Q: What is the target, and where is its site?

A: It is an amidohydrolase-related domain-containing protein from Sphingomonadaceae. The site spans helices and loops that mix charged and nonpolar side chains.

Q: The target sequence is: MGIDGRIDAHQHFWRYAPEDHAWIDPASVLARDYGPQDLEKALRAAGLAGSIAVQARESEEETLWLLELAQTHPWIAGVIGWTDLTADRAANRIAALAAAPKLLGFRHFVQAEPDPLYLLRADFQRGIGAVLAAGLTYDLLIRAPQLEHLPAFLDAVLTVGEGAIVIDHGAKPAIAEAEWEPWAGRIAAVARDYPVFCKLSGLVTEACHADWSERDVLRYMDHLLDRFGADRLIFGSDWPVCQLAAPYARVHALVEQAVAQLSAEEQAAIWGGNARRAYRRLALQDQGEAVP

The starting minibinder, 81 residues long, is: LEEEVRLLGRRFRKELKAFLRAAAEFEEAAREYGEALRRGEDAEEARERFRRALRPAERAGRTANFFLRMWVKKVREWLRQ

Structure prediction before any mutation:
């Protein structure tokens, strides 16, 4: 008598402050507070059992706050936090934050780094290695041009431990500009040659926010489905950020459409099974899994 | 270097075992599909099982190959010490 254990593997909460969220346009719908009470109804209406809250600031203070939210809201199944992975003491900070059982892993805004070779920095790779050696997950937030150096980065870090790497948002192709190559070839090579996961998420905001078509976004989702396969893709809404282009229900429906022709087993993997494989601690915590 | 070589060797063997399991499922699905075709029957169900088995087997093989390559690279580094 199991409960459908579907997970929104990528969403955000924040207490909005312009100085803390420089990436948020202060004129947009994102320039306000977003908390668990703002998400819960949409999550339930979409039939999802829980979510993973992902960092929106490069701040350990935010990470601790997200963990507090997860403690008081059981349906927040885990947290992807932040610490300075380039610091000499990164391994110590990782261990300290991982004392909280709902800490699943870490993310840094690599997409915003001005150094085009940031992925190749030894201090960054050492910090990623510490995350993976701890058995935790790194969520990789990059834009499509940064795919150029992704193979060398993965060669350097994937052998360090049993932790996983999850590519956020398909590496954010510029859909509004009809970008296909070199993104399509580069993401396909990564999917083929490296044991990594990818979030099927955050694509609507790479389209023209006011006037995107489902066909144009589905083209990119179909490519990710074809190249990563149902065993390596993970649903995420990217709420509330997705609201720049679509409400939660529309984003959920788009992914439902994209995966509709897959088998029930394949769909179940994308809606939750792969998240439990990619985020080891999530599988260990999930007391809602069906009794055999 | 020695510790890294041992860790990579263990990881390669783990992934090789996963590949062997996926390959066995692929082989069985391929046999069932071929039998359905030879009987001239509606093979759609067997075709679907074969399709579902293909990608996991290919993926597991590529993952095992990645760790083999990294293991061999590290062994060669150690031998040069």
């Amino acid at each position: 008598m199991g409960i459908d254990g579907r997970i929104d593997a990528h969403q955000h909460f924040w207490r909005y402050a312009p100085e803390d969220h420089a990436w948020i346009d202060p004129a947009s719908v994102l320039a306000r507070d977003y908390g668990p009470q703002d998400l819960e109804k949409a999550l339930r209406a979409a039939g999802l059992a829980g979510s993973i809250a992902v960092q929106a600031r490069e701040s350990e203070e935010e990470t601790l706050w997200l963990l507090e939210l997860a403690q008081t809201h059981p349906w927040i199944a885990g947290v992807i936090g932040w610490t300075d992975l380039t610091a000499d003491r990164a391994a110590n900070r990782i261990a300290a934050l991982a004392a909280a059982p709902k800490l699943l892993g870490f993310r840094h805004f690599v997409q915003a780094e001005p150094d085009p070779l940031y992925l190749l920095r030894a201090d960054f790779q050492r910090g990623i290695g510490a995350v993976l050696a701890a058995g935790l997950t790194y969520d990789l937030l990059i834009r499509a041009p940064q795919l150029e150096h992704l193979p060398a980065f993965l060669d350097a870090v994937l052998t360090v431990g049993e932790g996983a790497i999850v590519i956020d948002h398909g590496a954010k192709p510029a859909i509004a500009e009809a970008e296909w190559e070199p993104w399509a070839g580069r993401i396909a090579a990564v999917a083929r040659d490296y044991p990594v996961f990818c979030k099927l998420s955050g694509l609507v905001t790479e389209a023209c926010h006011a006037d995107w078509s489902e066909r144009d976004v589905l083209r990119y989702m179909d490519h990710l489905l074809d190249r990563f396969g149902a065993d390596r893709l993970i649903f995420g809404s990217d709420w509330p950020v997705c609201q720049l282009a679509a409400p939660y229900a529309r984003v959920h429906a788009l992914v439902e459409q994209a995966v509709a022709q897959l088998s029930a087993e394949e769909q179940a993997a994308i809606w939750g099974g792969n998240a439990r494989r990619a985020y080891r601690r999530l599988a260990l915590q999930d007391q809602g899994e069906a009794v055999p | 270097l020695e510790e890294e070589v041992r860790l990579l060797g263990r990881r390669f063997r783990k992934e090789l075992k996963a590949f062997l399991r996926a390959a066995a499922e692929f082989e069985e699905a391929a046999r069932e599909y071929g039998e359905a075709l030879r009987r001239g029957e509606d093979a759609e169900e067997a075709r679907e099982r074969f399709r579902r088995a293909l990608r996991p087997a290919e993926r597991a093989g590529r993952t095992a190959n990645f760790f083999l390559r990294m293991w061999v690279k590290k062994v060669r580094e150690w031998l040069r010490q």

How are its mutants compared?

A: Both the complex structures and the effects on binding are computed, not measured.

Q: What does M70L do, in the binder's second helix?

A: It is predicted to impair binding, so the start remains the working design. Neither version docks convincingly, so contacts cannot explain the difference.

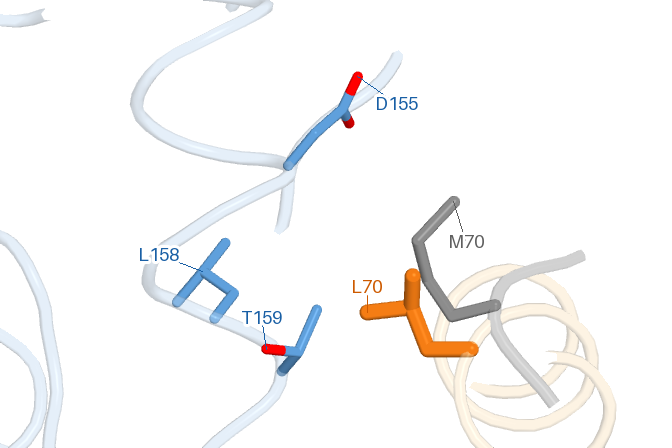
M70L, with the old side chain gray, the new one orange, and target Asp155, Leu158 and Thr159 blue. These views use one predicted model apiece and draw its polar contacts as dashes; some don't hold up in repeat predictions, and the text doesn't count them.

Q: And L7R, in the first helix?

A: This is predicted to boost binding, and the mutant becomes the working design. The binder now has a defined placement, with Arg7 hydrogen-bonding to the backbone of target Thr159. Leucine's side chain cannot make that bond, which plausibly anchors the helix.

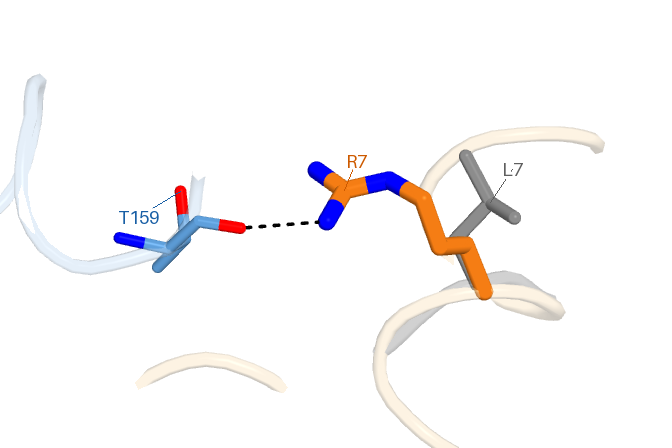
L7R beside target Thr159.

Q: What about reversing a charge with R62E?

A: Predicted binding is about the same, and the mutation is not kept. Binder Arg62 bonds to the backbone of target Ala191 and Arg192 and rests against Tyr194 and the like-charged Arg232; glutamate holds no lasting contact. The binder's Arg7 bond also disappears, but its Arg55 gains a salt bridge to target Asp231 and its Arg59 leaves target Arg277 for Phe228 and Asp231, perhaps compensating.

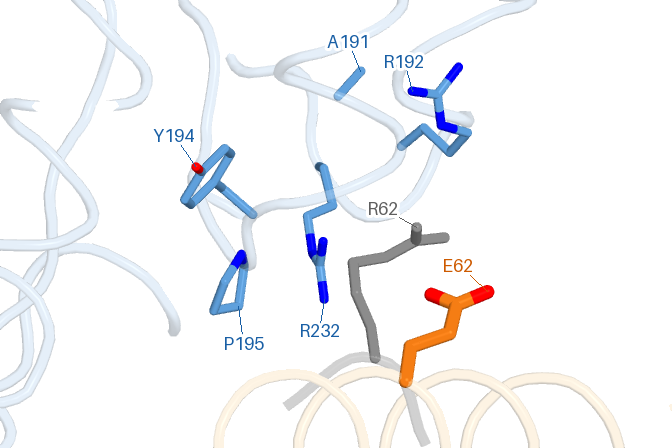
R62E among target Ala191, Arg192, Tyr194 and Arg232.

Q: How does M70W fare?

A: It is computed to be strongly unfavorable. Binder Met70 lies against target Asp155 and Thr159, whereas the mutant has no reliable placement. A rigid, bulky ring may not fit where flexible methionine does.

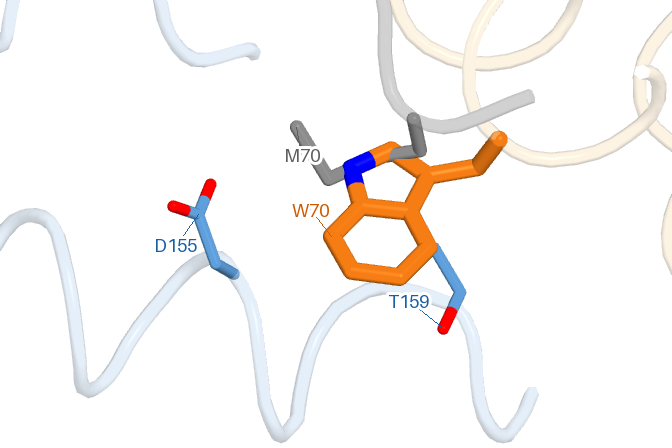
M70W near target Asp155 and Thr159.

Q: What happens with R55K+R62D?

A: The pair is predicted to diminish binding sharply. Binder Arg55 had touched target Asp231, and Arg62 had bonded to the target backbone; now the docking is uncertain. Either second-helix mutation could be responsible, though the tolerated R62E argues against charge reversal alone.

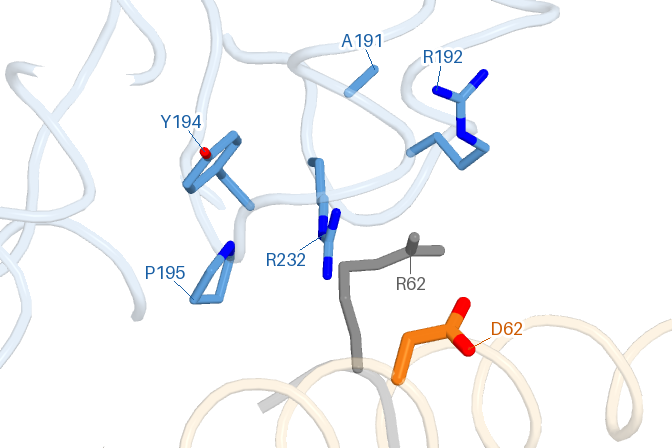
R62D among target Ala191, Arg192, Tyr194 and Arg232.

Q: And L8G?

A: It is predicted to impair binding severely, leaving no dependable pose. Binder Leu8 sits against target Thr159. Glycine removes that nonpolar side chain and may also loosen the first helix.

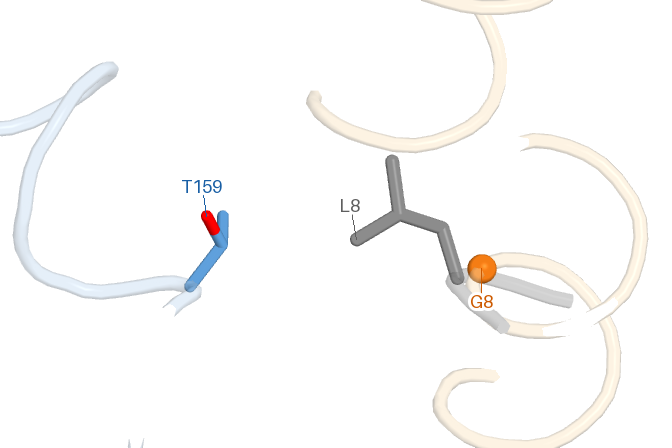
L8G beside target Thr159.

Q: What do the lysines of T63K+M70K do?

A: Together they are computed to be highly unfavorable. Binder Thr63 had grazed target Pro195, and Met70 had covered target Asp155 and Thr159, but the mutant cannot be placed with confidence. Charge may suit methionine's packing spot poorly, although this pair does not isolate that effect.

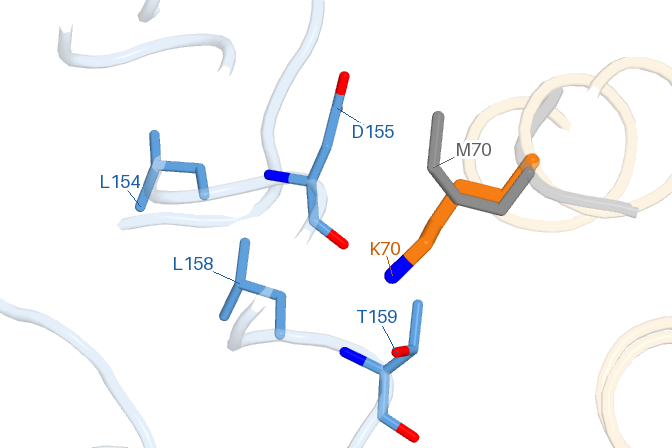
M70K with target Leu154, Asp155, Leu158 and Thr159.

Q: How about R52Q+F67R, both in the second helix?

A: This mutant is predicted to diminish binding greatly, and its placement is unresolved. Binder Arg52 had met target Glu265, and Phe67 had leaned on target Thr159. Losing either the positive charge or the aromatic surface could matter.

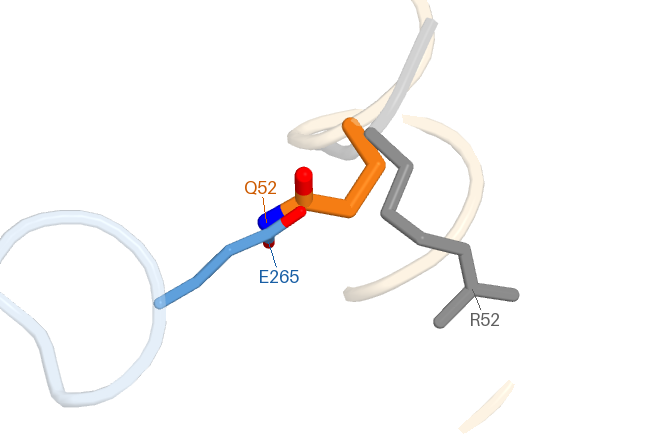
R52Q beside target Glu265.

Q: What does R11L do in the first helix?

A: It is computed to be very unfavorable, with no trustworthy pose. Binder Arg11 only brushes target Gly161 and Glu162, so contacts explain little. Attraction to this acidic loop is one possibility.

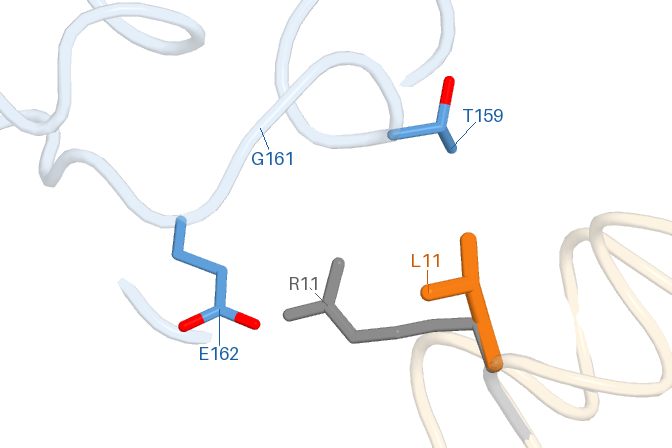
R11L near target Thr159, Gly161 and Glu162.

Q: And L8Y+R62E?

A: The combination is predicted to impair binding heavily. No clear docking replaces binder Leu8's contact with target Thr159 or Arg62's backbone bonds. Because R62E alone is neutral, suspicion falls on tyrosine, perhaps too large here, or on the pairing.

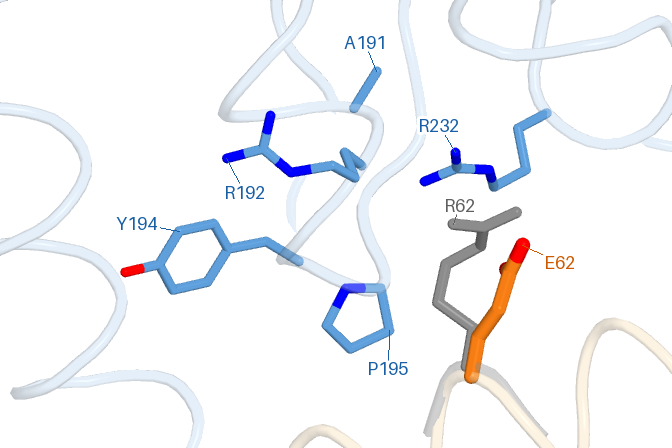
R62E with target Ala191, Arg192, Tyr194 and Arg232.

Q: What comes of R7I+R52V?

A: It is computed to be strongly unfavorable, and the binder's position becomes uncertain. Isoleucine cannot reproduce Arg7's bond to target Thr159, and valine lacks Arg52's reach toward target Glu265. Their separate costs are unknown.

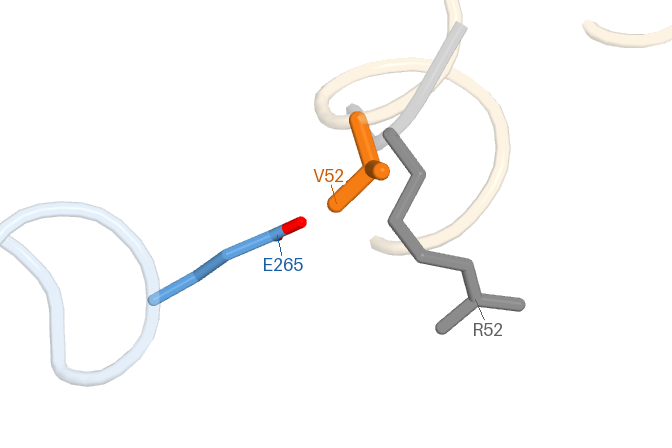
R52V beside target Glu265.

Q: And R51G+R69I, in the second helix?

A: These are predicted to diminish binding steeply, with no settled pose. Binder Arg69 had bonded to the backbone of target Asp193, which isoleucine's side chain cannot do. Arg51 had no stable partner, but glycine there might weaken the helix.

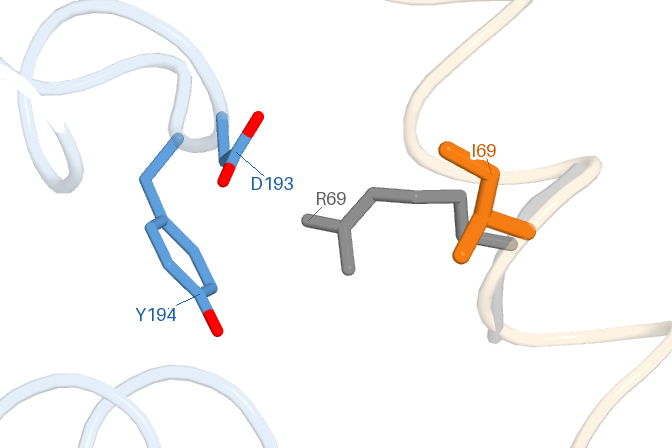
R69I near target Asp193 and Tyr194.

Q: How does R7D+F67H compare?

A: It is predicted to impair binding severely. Binder Arg7 and Phe67 both engaged target Thr159, and the mutant docks unreliably. Aspartate cannot donate arginine's hydrogen bond, and histidine is more polar than phenylalanine; either could contribute.

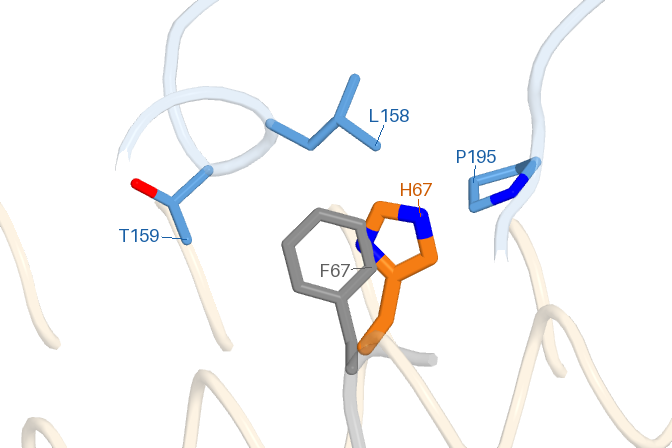
F67H with target Leu158, Thr159 and Pro195.

Q: What about R59N+N65R, in the second helix?

A: The pair is predicted to improve binding and joins L7R in the working design. Binder Arg59 had pressed against the like-charged target Arg277. Asn59 instead hydrogen-bonds to target Asp231, Arg232 and the Phe228 backbone. Binder Asn65 had no regular partner, while Arg65 forms a salt bridge with target Asp193.

Binder Arg69 also trades its Asp193 backbone bond for a salt bridge to target Asp155 and a bond to Tyr194, while Arg62 releases target Ala191. Less repulsion and better charge pairing probably help, but neither mutation earns sole credit.

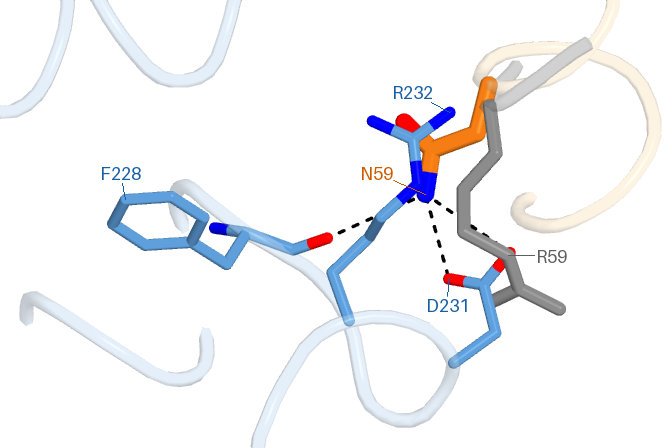
R59N among target Phe228, Asp231 and Arg232.

Q: What does E48R+T63K do?

A: It is computed to be roughly neutral and is not carried forward. Binder position 48 stays unengaged. Lys63 keeps threonine's contact with target Pro195 but loses its bond to Arg232. A new salt bridge from binder Arg11 to target Glu162, and backbone bonds from Arg62, may offset that.

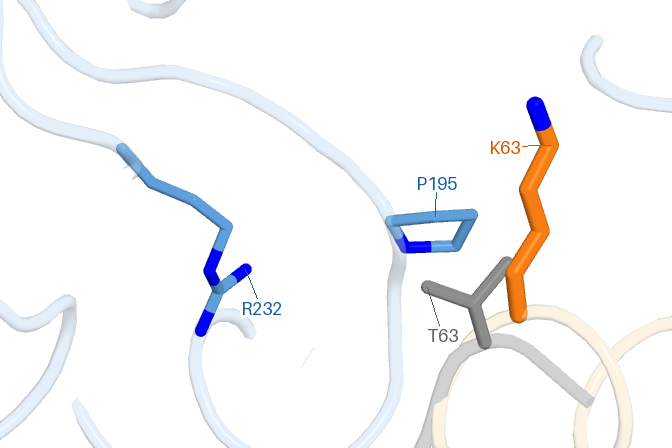
T63K near target Pro195 and Arg232.

Q: And E48M+P56R?

A: This is predicted to boost binding, so both enter the working design. Their own contacts explain little: Met48 just skims target Glu265, and Arg56 loses proline's faint touch on target Asp231. However, binder Arg55 gains salt bridges to target Asp231 and Glu266, and Arg62 regains target Ala191, while Asn59 loses its Asp231 bond. Removing proline may regularize the second helix, and removing glutamate may ease repulsion.

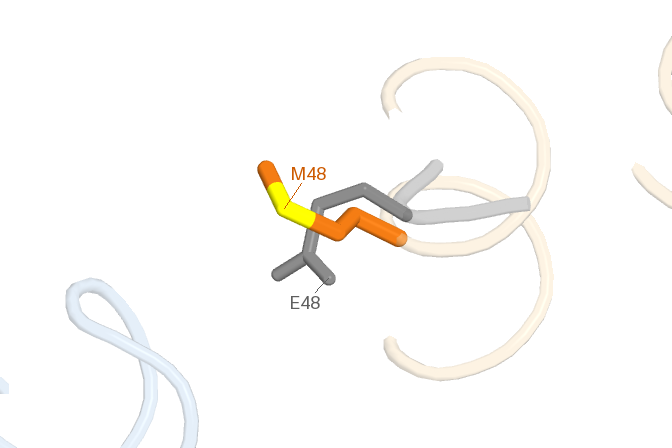
E48M on the binder, with no target residue close enough to draw.

Q: How does K14R+F66L fare?

A: It is computed to be highly unfavorable. Binder Arg14 preserves lysine's salt bridge to target Glu162. Phe66 had nestled against target Leu158, Thr159, Tyr194 and Pro195, whereas Leu66 meets Asp193 and Pro195. The binder shifts, separating its Arg7 from target Thr159 and its Arg52 from target Glu265, despite new contacts elsewhere. Losing the ring is the likelier cause, though it is not isolated.

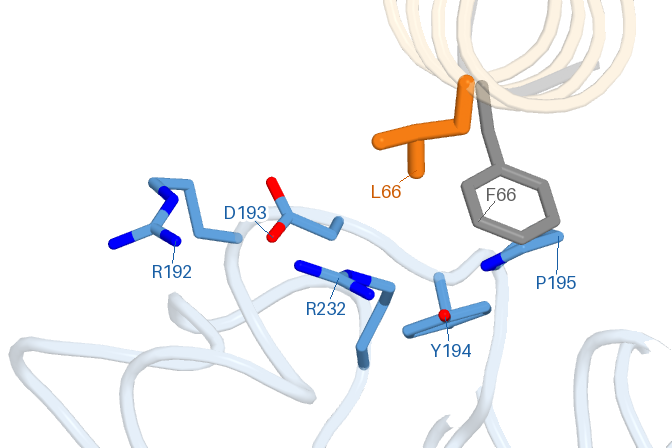
F66L with target Arg192, Asp193, Tyr194, Pro195 and Arg232.

Q: Which design comes out best overall?

A: L7R+E48M+P56R+R59N+N65R is predicted to improve binding greatly over the start, with a confidently modelled interface. Its sequence is: LEEEVRRLGRRFRKELKAFLRAAAEFEEAAREYGEALRRGEDAEEARMRFRRALRRAENAGRTARFFLRMWVKKVREWLRQ

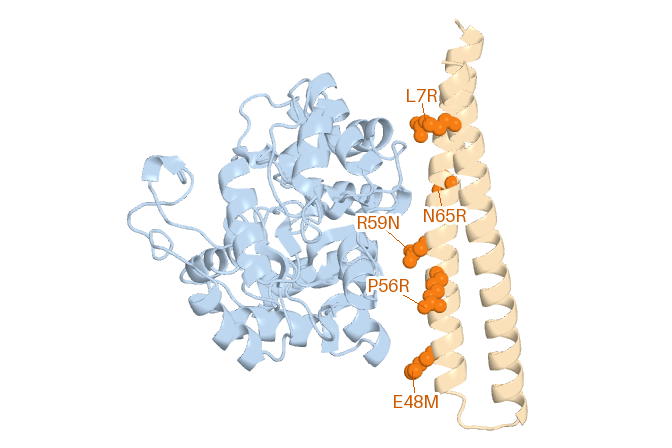
The whole final complex, with the target pale blue, the binder pale orange and side chains that differ from the start as orange spheres.

Q: What does this target want from a binder?

A: The predictions favor nonpolar packing around target Thr159 by binder Leu8, Phe66, Phe67 and Met70, with Phe66's ring extending to target Leu158, Tyr194 and Pro195. They favor arginines at binder positions 7, 11 and 62 for bonding to the target backbone, although 62 can tolerate glutamate. Positive side chains meet the surrounding acids: binder Lys14 pairs with target Glu162, Arg51 with Glu266, Arg52 with Glu265, Arg55 with Asp231 and Glu266, and Arg69 with Asp155.

They disfavor glycine at 8, leucine at 11, and leucine or tryptophan at 70. Paired mutations suggest, less firmly, keeping both phenylalanines, choosing asparagine at 59 with arginine at 65, and avoiding glutamate at 48 with proline at 56.